User: The target is a DUF2577 family protein from Listeria, and the sequence may be one domain of it: MKRQIQQIVMGIMQTSGSADFIPALVVSDTPLRIKIKDNDKLILEDEQLILSETVSEKALASGDSVMLGQLQGGQQFFVIDKIAR
The starting binder is an antibody Fv, VH then VL, with residues numbered sequentially along each chain: VH: DVQLQESGPSLVKPSQTLSLTCSVTGDRISSGDWSWIRKFPGNRLEYMGYVFQDGKIGYNPSLKSRISITRDTSKNQYYLDLNSVTTEDTATYYCANTSKGYWGQGTLVTVSA VL: DIVLTQSPATLSVTPGNSVSLSCRASQSVGNYLHWYQQKSHESPRLLIKATSQSLSGIPSRFSGSGSGTDFTLSINSVETEDFGMYFCQQYISSPLTFGGGTKLEIK

Backbone model:
Amino acid sequence: MKRQIQQIVMGIMQTSGSADFIPALVVSDTPLRIKIKDNDKLILEDEQLILSETVSEKALASGDSVMLGQLQGGQQFFVIDKIAR
Amino acid sequence: DVQLQESGPSLVKPSQTLSLTCSVTGDRISSGDWSWIRKFPGNRLEYMGYVFQDGKIGYNPSLKSRISITRDTSKNQYYLDLNSVTTEDTATYYCANTSKGYWGQGTLVTVSA
Amino acid sequence: DIVLTQSPATLSVTPGNSVSLSCRASQSVGNYLHWYQQKSHESPRLLIKATSQSLSGIPSRFSGSGSGTDFTLSINSVETEDFGMYFCQQYISSPLTFGGGTKLEIK
């Protein structure tokens, strides 16, 4: 799991100009649900989310802002980290 | 003050559908995450499924062929239907908003011939 | 499914003593673990969220620790109102799962 996620992150970073970094909001923490921007219809959960090791250890909470990396195919998002505020 | 109250039959026969209602006061079910959880004899808890504030529904895969969760925002209620029950479905059923820590009192449903 | 194993199944304690309850996950859950208390004839109550986060209205004698696969709920100076069932719950992945519980009883 960890190695696979690391490979995905490296792929995103190496394909500059094709990857999207998307600000998002945690709208539920039990279970984890994340809303992209102000798009109420695009709420991500479950297998759509791949958590970084950092986010896995931080335990996201409702109201947190996060940065997502959108994976190829558009159906999965890597949750990179909280956005500091 | 938020309160959740389960209502429905306490006895259901095998092969029938178990139907429960959760009535919510003090909060709107159009906000947050509203779940059904059951506790079997022997204290095992099982998360059954949810309806989220936008109406999106999710189910525990172990129940997906038999479970239906719906809501009526005008009544501030959400519902559980569990089809084709067996005696193994005997449990105390709770409605809950686990993100906010709200649980109903629970209702014991016995499945017996 | 992530299996949470709680031990011991039953823990007998004299009020005033301290105890630790264990929860072990079959795979890492990071810090995405809650602890619940359920007294007889009551609904579960959230005690500790996200492994170690304290909650308003919960006595400070309850604390949580751990990460990954091994988690502990600690109760310092157990009081008579603390007896009942204690459950851990992971929320890192679907389906959400609960541990089998530890019964805390007065010796």
């Amino acid at each position: 799991m960890k190695r696979q996620i690391q490979q995905i992150v490296m792929g995103i970073m190496q394909t500059s100009g094709s990857a999207d970094f998307i600000p998002a909001l945690v709208v539920s923490d039990t279970p984890l649900r994340i809303k992209i921007k102000d798009n109420d219809k695009l709420i991500l959960e479950d297998e759509q989310l791949i958590l970084s090791e950092t986010v896995s250890e931080k335990a996201l909470a409702s109201g947190d802002s996060v940065m997502l990396g959108q994976l190829q195919g558009g159906q999965q998002f890597f949750v990179i980290d909280k956005i500091a505020r | 003050d938020v309160q959740l109250q389960e209502s429905g039959p306490s006895l259901v026969k095998p092969s029938q559908t178990l139907s429960l209602t959760c009535s919510v006061t003090g909060d709107r079910i159009s906000s947050g995450d509203w779940s059904w959880i059951r506790k079997f004899p022997g204290n095992r808890l099982e998360y059954m499924g949810y309806v989220f504030q936008d109406g999106k529904i999710g189910y525990n895969p172990s129940l997906k062929s038999r479970i239906s969760i719906t809501r009526d925002t005008s009544k501030n209620q959400y519902y559980l239907d569990l089809n084709s029950v067996t005696t193994e479905d005997t449990a105390t059923y709770y409605c809950a908003n686990t993100s906010k820590g709200y649980w109903g009192q629970g209702t014991l449903v016995t499945v017996s011939a | 499914d992530i299996v949470l194993t709680q031990s011991p199944a039953t823990l007998s304690v004299t009020p005033g003593n301290s105890v630790s309850l264990s929860c072990r996950a079959s795979q890492s859950v990071g810090n995405y673990l809650h602890w619940y208390q359920q007294k007889s004839h009551e609904s579960p109550r959230l005690l500790i969220k996200a492994t170690s986060q304290s909650l308003s209205g919960i006595p400070s004698r309850f604390s949580g620790s751990g990460s990954g696969t091994d988690f502990t709920l600690s109760i310092n100076s157990v009081e008579t109102e603390d007896f009942g069932m204690y459950f851990c719950q992971q929320y890192i992945s679907s389906p959400l799962t609960f541990g089998g519980g530890t019964k805390l009883e007065i010796k």
All structures and effects discussed here come from computation on modelled interfaces, not from experiment. The first variant combines L:G30I and L:S94R. What do the old residues do, and what follows?

Expert: L:Gly30, in CDR-L1, only grazes target Ser56. L:Ser94, in CDR-L3, hydrogen-bonds to target Asp46, on a helix. The pair is predicted to be strongly deleterious, and the starting design remains the incumbent. The model no longer places the binder with confidence, so there are no new contacts to read. Arg's positive charge should suit Asp46, so charge doesn't explain the loss; the added bulk at both positions may.

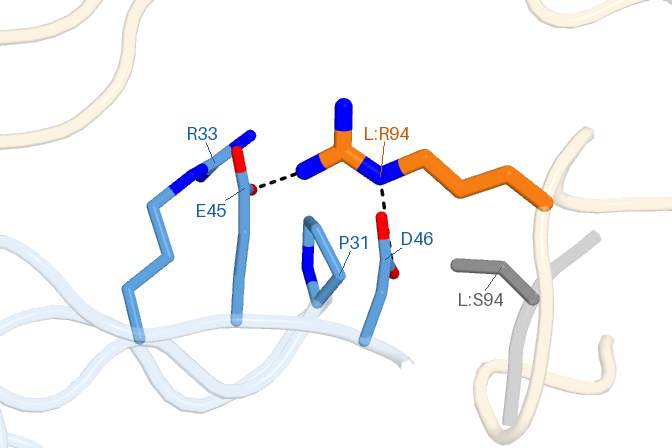
L:S94R with target Pro31, Arg33, Glu45 and Asp46; the old side chain is gray, the new one orange and the target's residues blue. The close-ups each come from a single predicted structure, whose polar contacts are dashed; the discussion ignores those that don't recur across predictions.

User: Next, H:D33L with L:Y32W. What is at stake at those two positions?

Expert: H:Asp33, in CDR-H1, forms a salt bridge with target Arg33. L:Tyr32, in CDR-L1, packs against target Leu51, Ser56 and Ala59, while its side chain hydrogen-bonds to the backbone of Val55 and Leu60. Predicted affinity decreases sharply, so the incumbent stays, and the variant has no reliably modelled contacts. Leu cannot form the salt bridge, and Trp keeps an aromatic ring but lacks Tyr's hydroxyl. Either change could contribute, and the pair doesn't separate them.

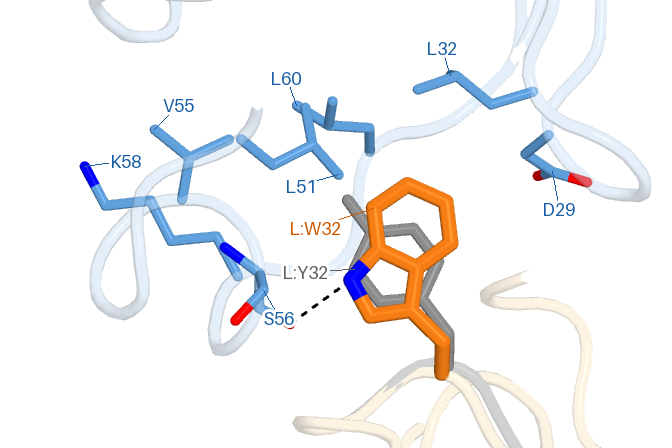
L:Y32W with target Asp29, Leu32, Leu51, Val55, Ser56, Lys58 and Leu60.

User: Consider H:T98L and L:S94T, again on the starting design.

Expert: H:Thr98, in CDR-H3, uses its side chain to hydrogen-bond to the backbone of target Thr30, in a loop. L:Ser94 has the Asp46 hydrogen bond already described. The modelled interface improves, and this variant becomes the incumbent. H:Leu98 gives up the hydrogen bond but packs against Thr30. L:Thr94 keeps its bond to Asp46 and adds packing there, and H:Ser99 gains a hydrogen bond to the backbone of Asp29. A likely reason is that both new side chains offer more nonpolar surface, though the credit belongs to the pair.

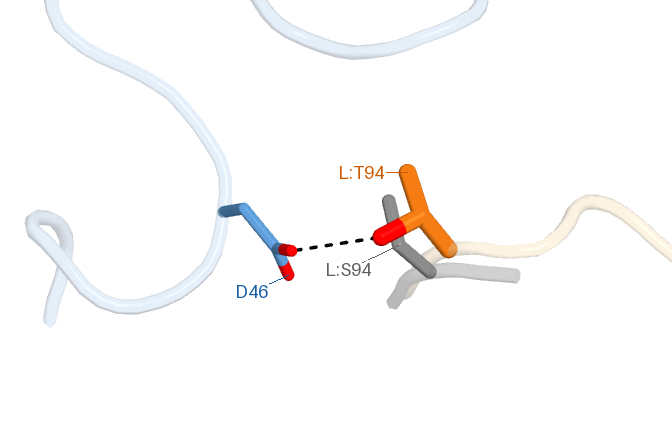
L:S94T with target Asp46.

User: From that incumbent, take H:L98T, which restores the original residue, together with L:L96W.

Expert: H:Leu98 packs against target Thr30. L:Leu96, in CDR-L3, packs against Thr30 and its neighbor Pro31. The combination is expected to hurt badly, and it isn't carried forward. Its binding pose can't be modelled with confidence. Thr98 was present in the starting design, whose interface could be modelled, so the much larger Trp is the likelier problem, perhaps because it doesn't fit the space Leu fills. That remains an inference, since L:L96W isn't tested alone.

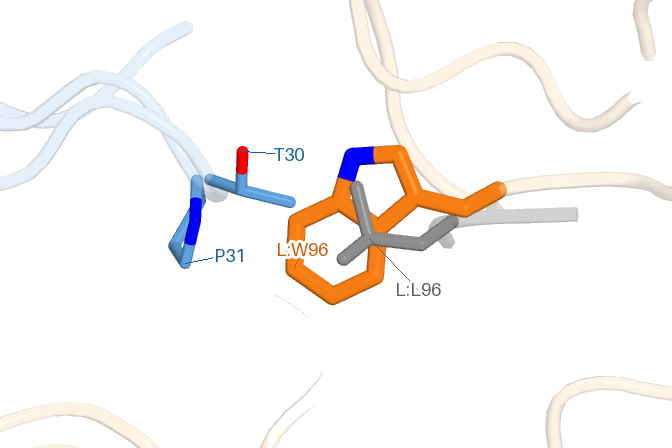
L:L96W with target Thr30 and Pro31.

User: What about H:F52Y plus H:S99V?

Expert: H:Phe52, in CDR-H2, packs against target Val27, Arg33 and Ile43. H:Ser99, in CDR-H3, hydrogen-bonds to Ser28 and Asp29 and, through its side chain, to the backbone of Asp29 and Thr30. The modelled interface deteriorates, and the incumbent is kept. The new contacts are too uncertain to interpret. Val has no hydroxyl to replace Ser99's hydrogen bonds, while Tyr brings a polar group to a largely nonpolar contact; the first loss looks more direct, but the two aren't separated.

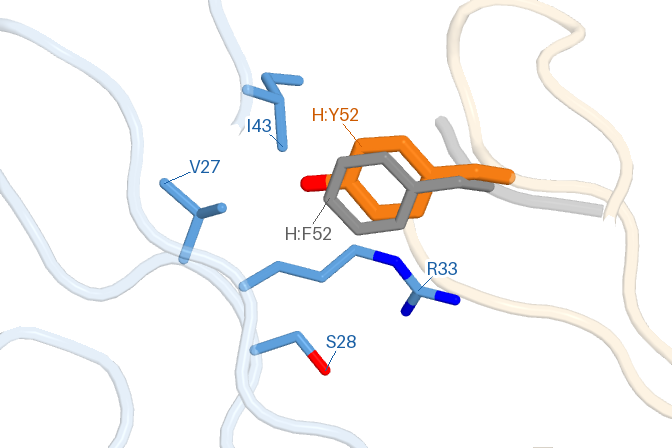
H:F52Y with target Val27, Ser28, Arg33 and Ile43.

User: Now L:G30L and L:T94D.

Expert: L:Gly30 still makes only slight contact with target Ser56, whereas L:Thr94 both hydrogen-bonds to and packs against Asp46. This variant is predicted to be highly deleterious and is set aside, with no dependable arrangement at the interface. Asp94 would put a negative charge beside the negative Asp46, a plausible source of repulsion. Leu30 may add to the trouble, and the model can't say how much.

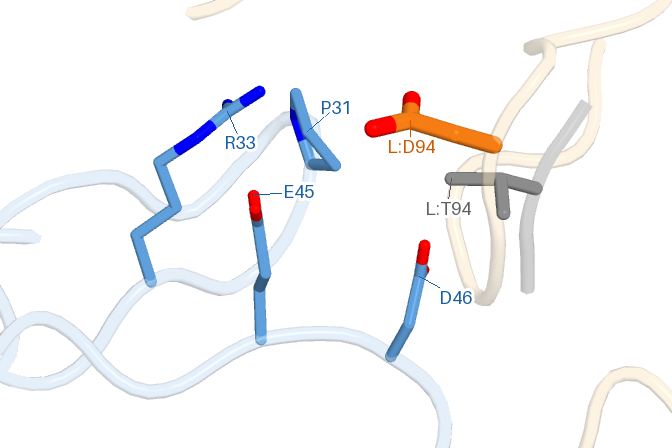
L:T94D with target Pro31, Arg33, Glu45 and Asp46.

User: Keep L:G30L, but pair it with H:S99R.

Expert: H:Ser99 has its cluster of hydrogen bonds to target Ser28, Asp29 and Thr30, and L:Gly30 has its light touch on Ser56. Predicted affinity again falls steeply, leaving the incumbent in place. No trustworthy contacts emerge for either new residue. Arg could in principle attract Asp29, so a plausible cause is size: a long side chain replaces a small one that is already well bonded. L:G30L is a second suspect.

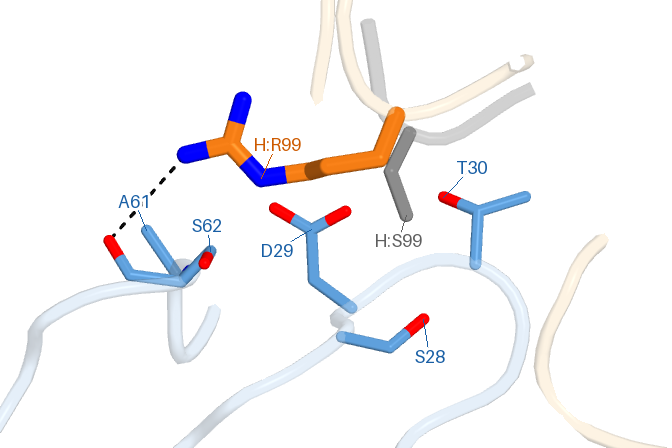
H:S99R with target Ser28, Asp29, Thr30, Ala61 and Ser62.

User: Turn to the light chain: L:Y32L with L:L96V.

Expert: L:Tyr32 packs against target Leu51, Ser56 and Ala59 and hydrogen-bonds to the backbone of Val55 and Leu60. L:Leu96 packs against Thr30 and Pro31. Together the substitutions are expected to hurt severely, and the incumbent holds. The model finds no settled interface. Leu32 has neither the aromatic ring nor the hydroxyl of Tyr, which could cost both kinds of contact. Val96 is merely a smaller nonpolar residue, but its share is unknown.

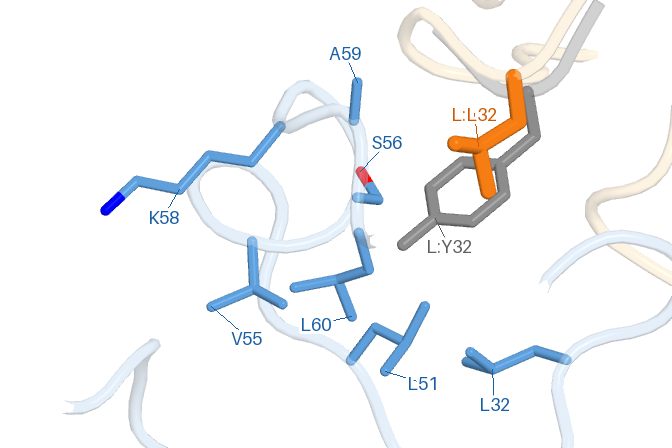
L:Y32L with target Leu32, Leu51, Val55, Ser56, Lys58, Ala59 and Leu60.

User: And H:D54G with H:K56I?

Expert: Both sit in CDR-H2. H:Asp54 packs against target Ile43, and H:Lys56 packs against Glu45 and forms a salt bridge with it. The modelled interface deteriorates markedly, and neither substitution is retained. Where the new residues would settle is unclear. Ile carries no charge, so it can't replace the salt bridge to Glu45, and Gly removes the side chain that met Ile43. Either loss might matter.

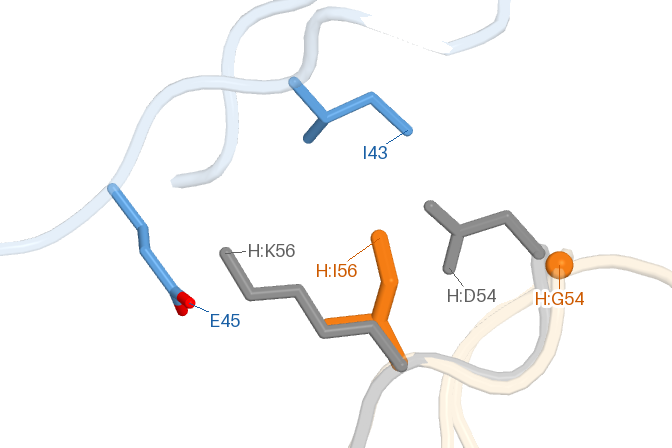
H:K56I and H:D54G, laid onto the earlier design's pose, with target Ile43 and Glu45.

User: Try H:D33Y alongside H:S99R.

Expert: In this incumbent, H:Asp33 hydrogen-bonds to target Ser28 and forms a salt bridge with Arg33. H:Ser99 holds Ser28, Asp29 and Thr30 through hydrogen bonds. The pair is predicted to be strongly deleterious, so the incumbent is unchanged. Once more the computed placement is unreliable. Tyr33 lacks the negative charge that pairs with Arg33, and both replacements are much larger than the originals. Crowding is therefore a reasonable suspicion, not a demonstrated cause.

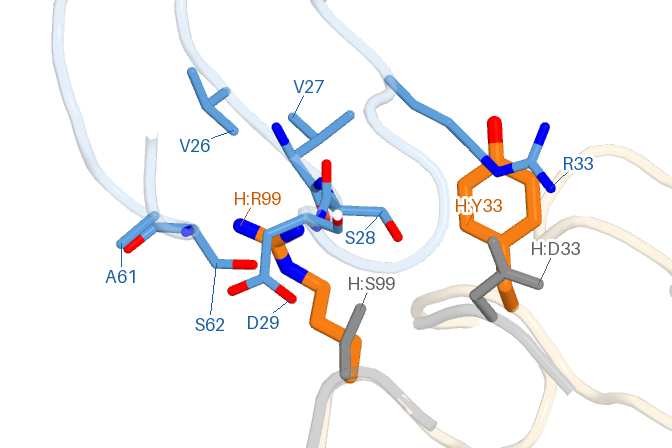
H:S99R and H:D33Y, laid onto the earlier design's pose, with target Val26, Val27, Ser28, Asp29, Arg33, Ala61 and Ser62.

User: Suppose L:Y32L is combined with L:Y91Q.

Expert: L:Tyr32 supplies the packing and backbone hydrogen bonds described above. L:Tyr91, in CDR-L3, packs against target Asp29 and Thr30. A large drop in predicted affinity follows, and the variant is dropped. Neither new side chain has contacts that can be trusted. Two aromatic rings disappear at once, which probably removes packing surface. L:Y32L now appears in two poor pairs with different partners, which strengthens the case against it without isolating it.

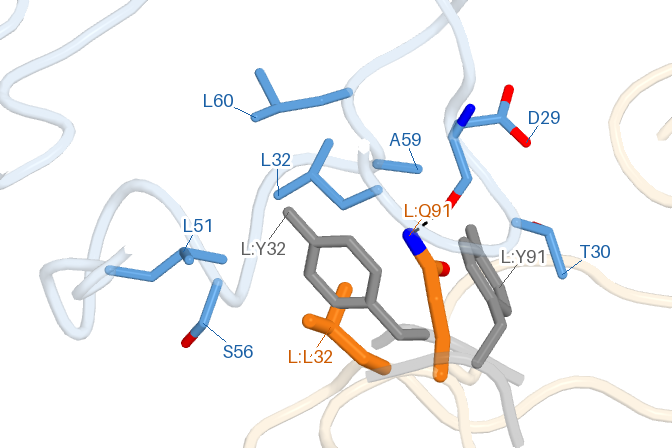
L:Y32L and L:Y91Q with target Asp29, Thr30, Leu32, Leu51, Ser56, Ala59 and Leu60.

User: Then H:F52W and L:A50V.

Expert: H:Phe52 packs against target Val27, Arg33 and Ile43. L:Ala50, in CDR-L2, has only marginal contact with Ala59. The variant is predicted to be deleterious, though less drastically than several others, and the incumbent stands. Its interface is not confidently resolved. Trp is aromatic like Phe but bulkier, so poor fit is a possible reason. The small increase at L:50 can't be excluded either.

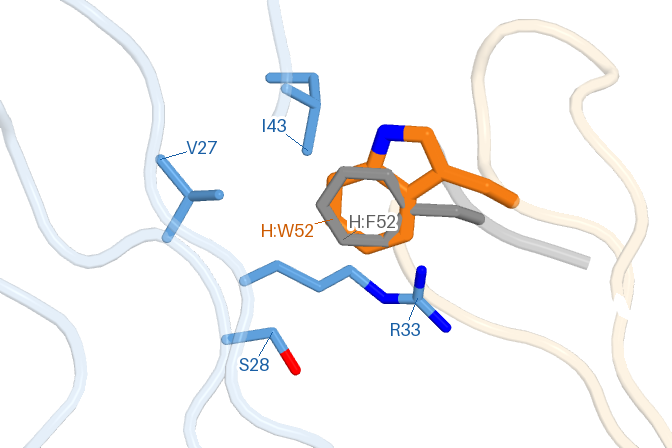
H:F52W with target Val27, Ser28, Arg33 and Ile43.

User: Next come L:N31A and L:S93K.

Expert: L:Asn31, in CDR-L1, shares a backbone-to-backbone hydrogen bond with target Ser56, packs against Glu57, and hydrogen-bonds to the Glu57 backbone through its side chain. L:Ser93, in CDR-L3, has no steady target contact. The modelled interface improves greatly, and this variant is the new incumbent. Ala31 keeps the Ser56 bond and the packing, losing only the side-chain hydrogen bond. Lys93 lightly touches Asp46, while neighboring L:Thr94 gains packing on Pro31 and a backbone hydrogen bond to Asp46. Lys's positive charge near Asp46 may help, but these contacts don't fully explain so large a gain.

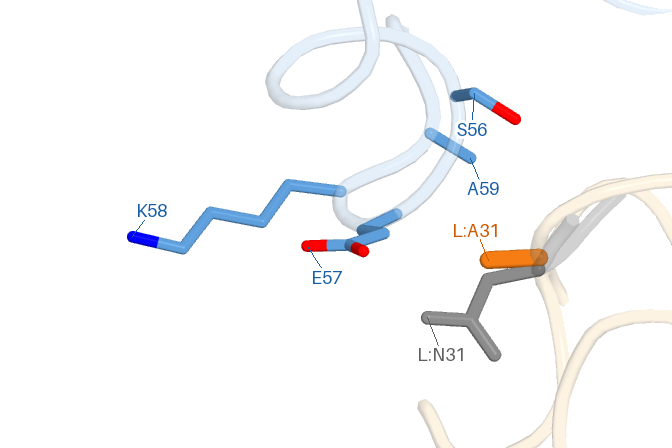
L:N31A with target Ser56, Glu57, Lys58 and Ala59.

User: On this incumbent, examine H:L98T with L:T94S, the residues the starting design had.

Expert: H:Leu98 packs against target Thr30. L:Thr94 packs against Pro31 and Asp46 and hydrogen-bonds to Asp46 through both backbone and side chain. The reversal is expected to hurt, and it is not adopted. Here the contacts can be read: Thr98 only brushes Thr30, Ser94 keeps its hydrogen bonds but loses the packing, and H:Ser99 loses its bond to the backbone of Asp29. Reduced nonpolar surface is the likely reason, consistent with the gain when the pair went the other way.

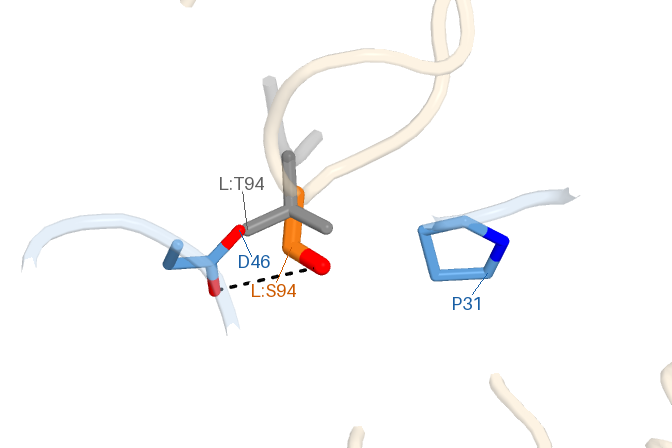
L:T94S with target Pro31 and Asp46.

User: How do the conservative substitutions H:I29V and H:S99T fare?

Expert: H:Ile29, in CDR-H1, has no steady contact with the target. H:Ser99 has its hydrogen bonds to Ser28, Asp29 and Thr30. The effect is predicted to be neutral, so the incumbent is retained. Thr99 keeps the bonds to Ser28 and to the backbone of Asp29 and Thr30; it loses the one to Asp29's side chain but packs against that residue. Thr shares Ser's hydroxyl, which probably explains why so much survives. Val29 still makes no steady contact.

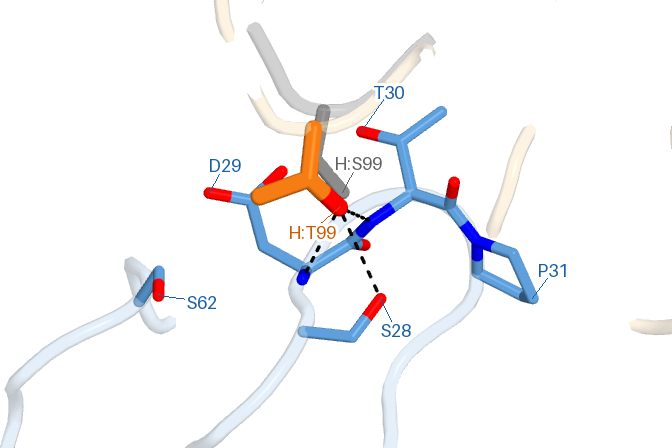
H:S99T with target Ser28, Asp29, Thr30, Pro31 and Ser62.

User: Contrast that with H:S99L plus L:A31G.

Expert: H:Ser99 brings the same hydrogen bonds, while L:Ala31 has its backbone bond to target Ser56 and packing on Glu57. Predicted affinity decreases, and the incumbent remains. Leu99 makes only faint contact with Asp29, Thr30 and Ser62, and Gly31 keeps the Ser56 bond but not the Glu57 packing. Elsewhere, H:Phe52 gains packing on Ser28, and H:Tyr50 loses its hydrogen bond to Arg33. Leu's lack of a hydroxyl is a likely contributor, alongside the smaller loss at L:31.

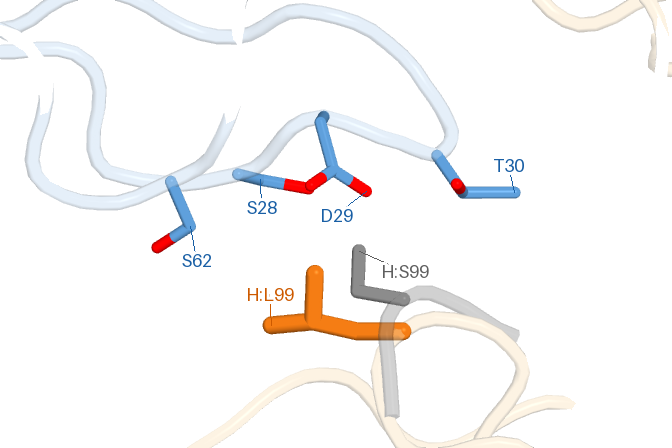
H:S99L with target Ser28, Asp29, Thr30 and Ser62.

User: H:D33L returns, this time with H:Q53L.

Expert: H:Asp33 hydrogen-bonds to target Ser28 and pairs with Arg33 in a salt bridge. H:Gln53, in CDR-H2, has no steady contact. The substitutions are predicted to be beneficial, and the variant replaces the incumbent. Leu33 packs against Ser28 and Pro31, Leu53 packs against Ile43, and H:Phe52 gains packing on Ser28, although H:Tyr50 loses its hydrogen bond to Glu45. Added nonpolar contact may outweigh the lost polar ones. The earlier failure with L:Y32W therefore can't be blamed simply on Leu33.

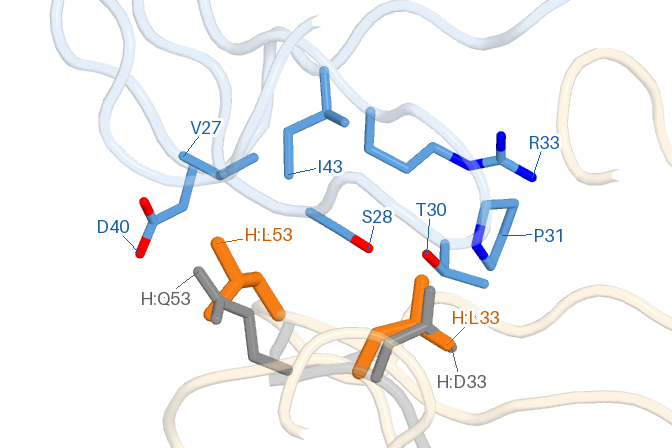
H:D33L and H:Q53L with target Val27, Ser28, Thr30, Pro31, Arg33, Asp40 and Ile43.

User: With no variants left to consider, which design leads?

Expert: The last incumbent is the overall best, predicted to be far better than the start and modelled with a confident interface. It carries H:D33L, H:Q53L, H:T98L, L:N31A, L:S93K and L:S94T. Whether it actually binds is unknown. Its sequence: VH: DVQLQESGPSLVKPSQTLSLTCSVTGDRISSGLWSWIRKFPGNRLEYMGYVFLDGKIGYNPSLKSRISITRDTSKNQYYLDLNSVTTEDTATYYCANLSKGYWGQGTLVTVSA VL: DIVLTQSPATLSVTPGNSVSLSCRASQSVGAYLHWYQQKSHESPRLLIKATSQSLSGIPSRFSGSGSGTDFTLSINSVETEDFGMYFCQQYIKTPLTFGGGTKLEIK

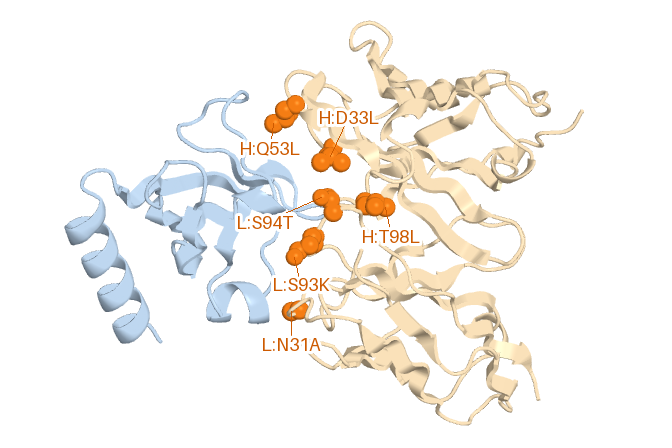
The whole final complex, with the target pale blue, the binder pale orange, and the side chains that differ from the start shown as orange spheres.

User: What, then, does this target want from a binder?

Expert: The predictions favor a heavy chain that lays nonpolar side chains over target Ser28, Thr30, Pro31 and Ile43: Leu at H:33, H:53 and H:98, with Phe kept at H:52. H:99 favors a small residue with a hydroxyl, Ser or Thr; Val, Leu and Arg all appear in poorer variants. Lys at H:56 looks worth keeping, though in the final model it packs against Ile43 and its salt bridge to Glu45 is no longer seen.

On the light chain, Tyr32 combines packing with backbone hydrogen bonds, and both Trp and Leu there accompany large predicted losses. Tyr91 and Leu96 also seem best left alone. L:94 favors Thr, which both packs against and hydrogen-bonds to Asp46; Asp invites repulsion, and Arg fares no better despite its favorable charge. Ala at L:31 and Lys at L:93 are favored as a pair, and bulk at L:Gly30 is best avoided.

Most of these lessons come from paired substitutions, so they are leads rather than isolated effects. The broad pattern is to add nonpolar contact around the Ser28–Pro31 stretch and Ile43 while preserving the hydrogen bonds made by H:Ser99, L:Tyr32 and L:Thr94.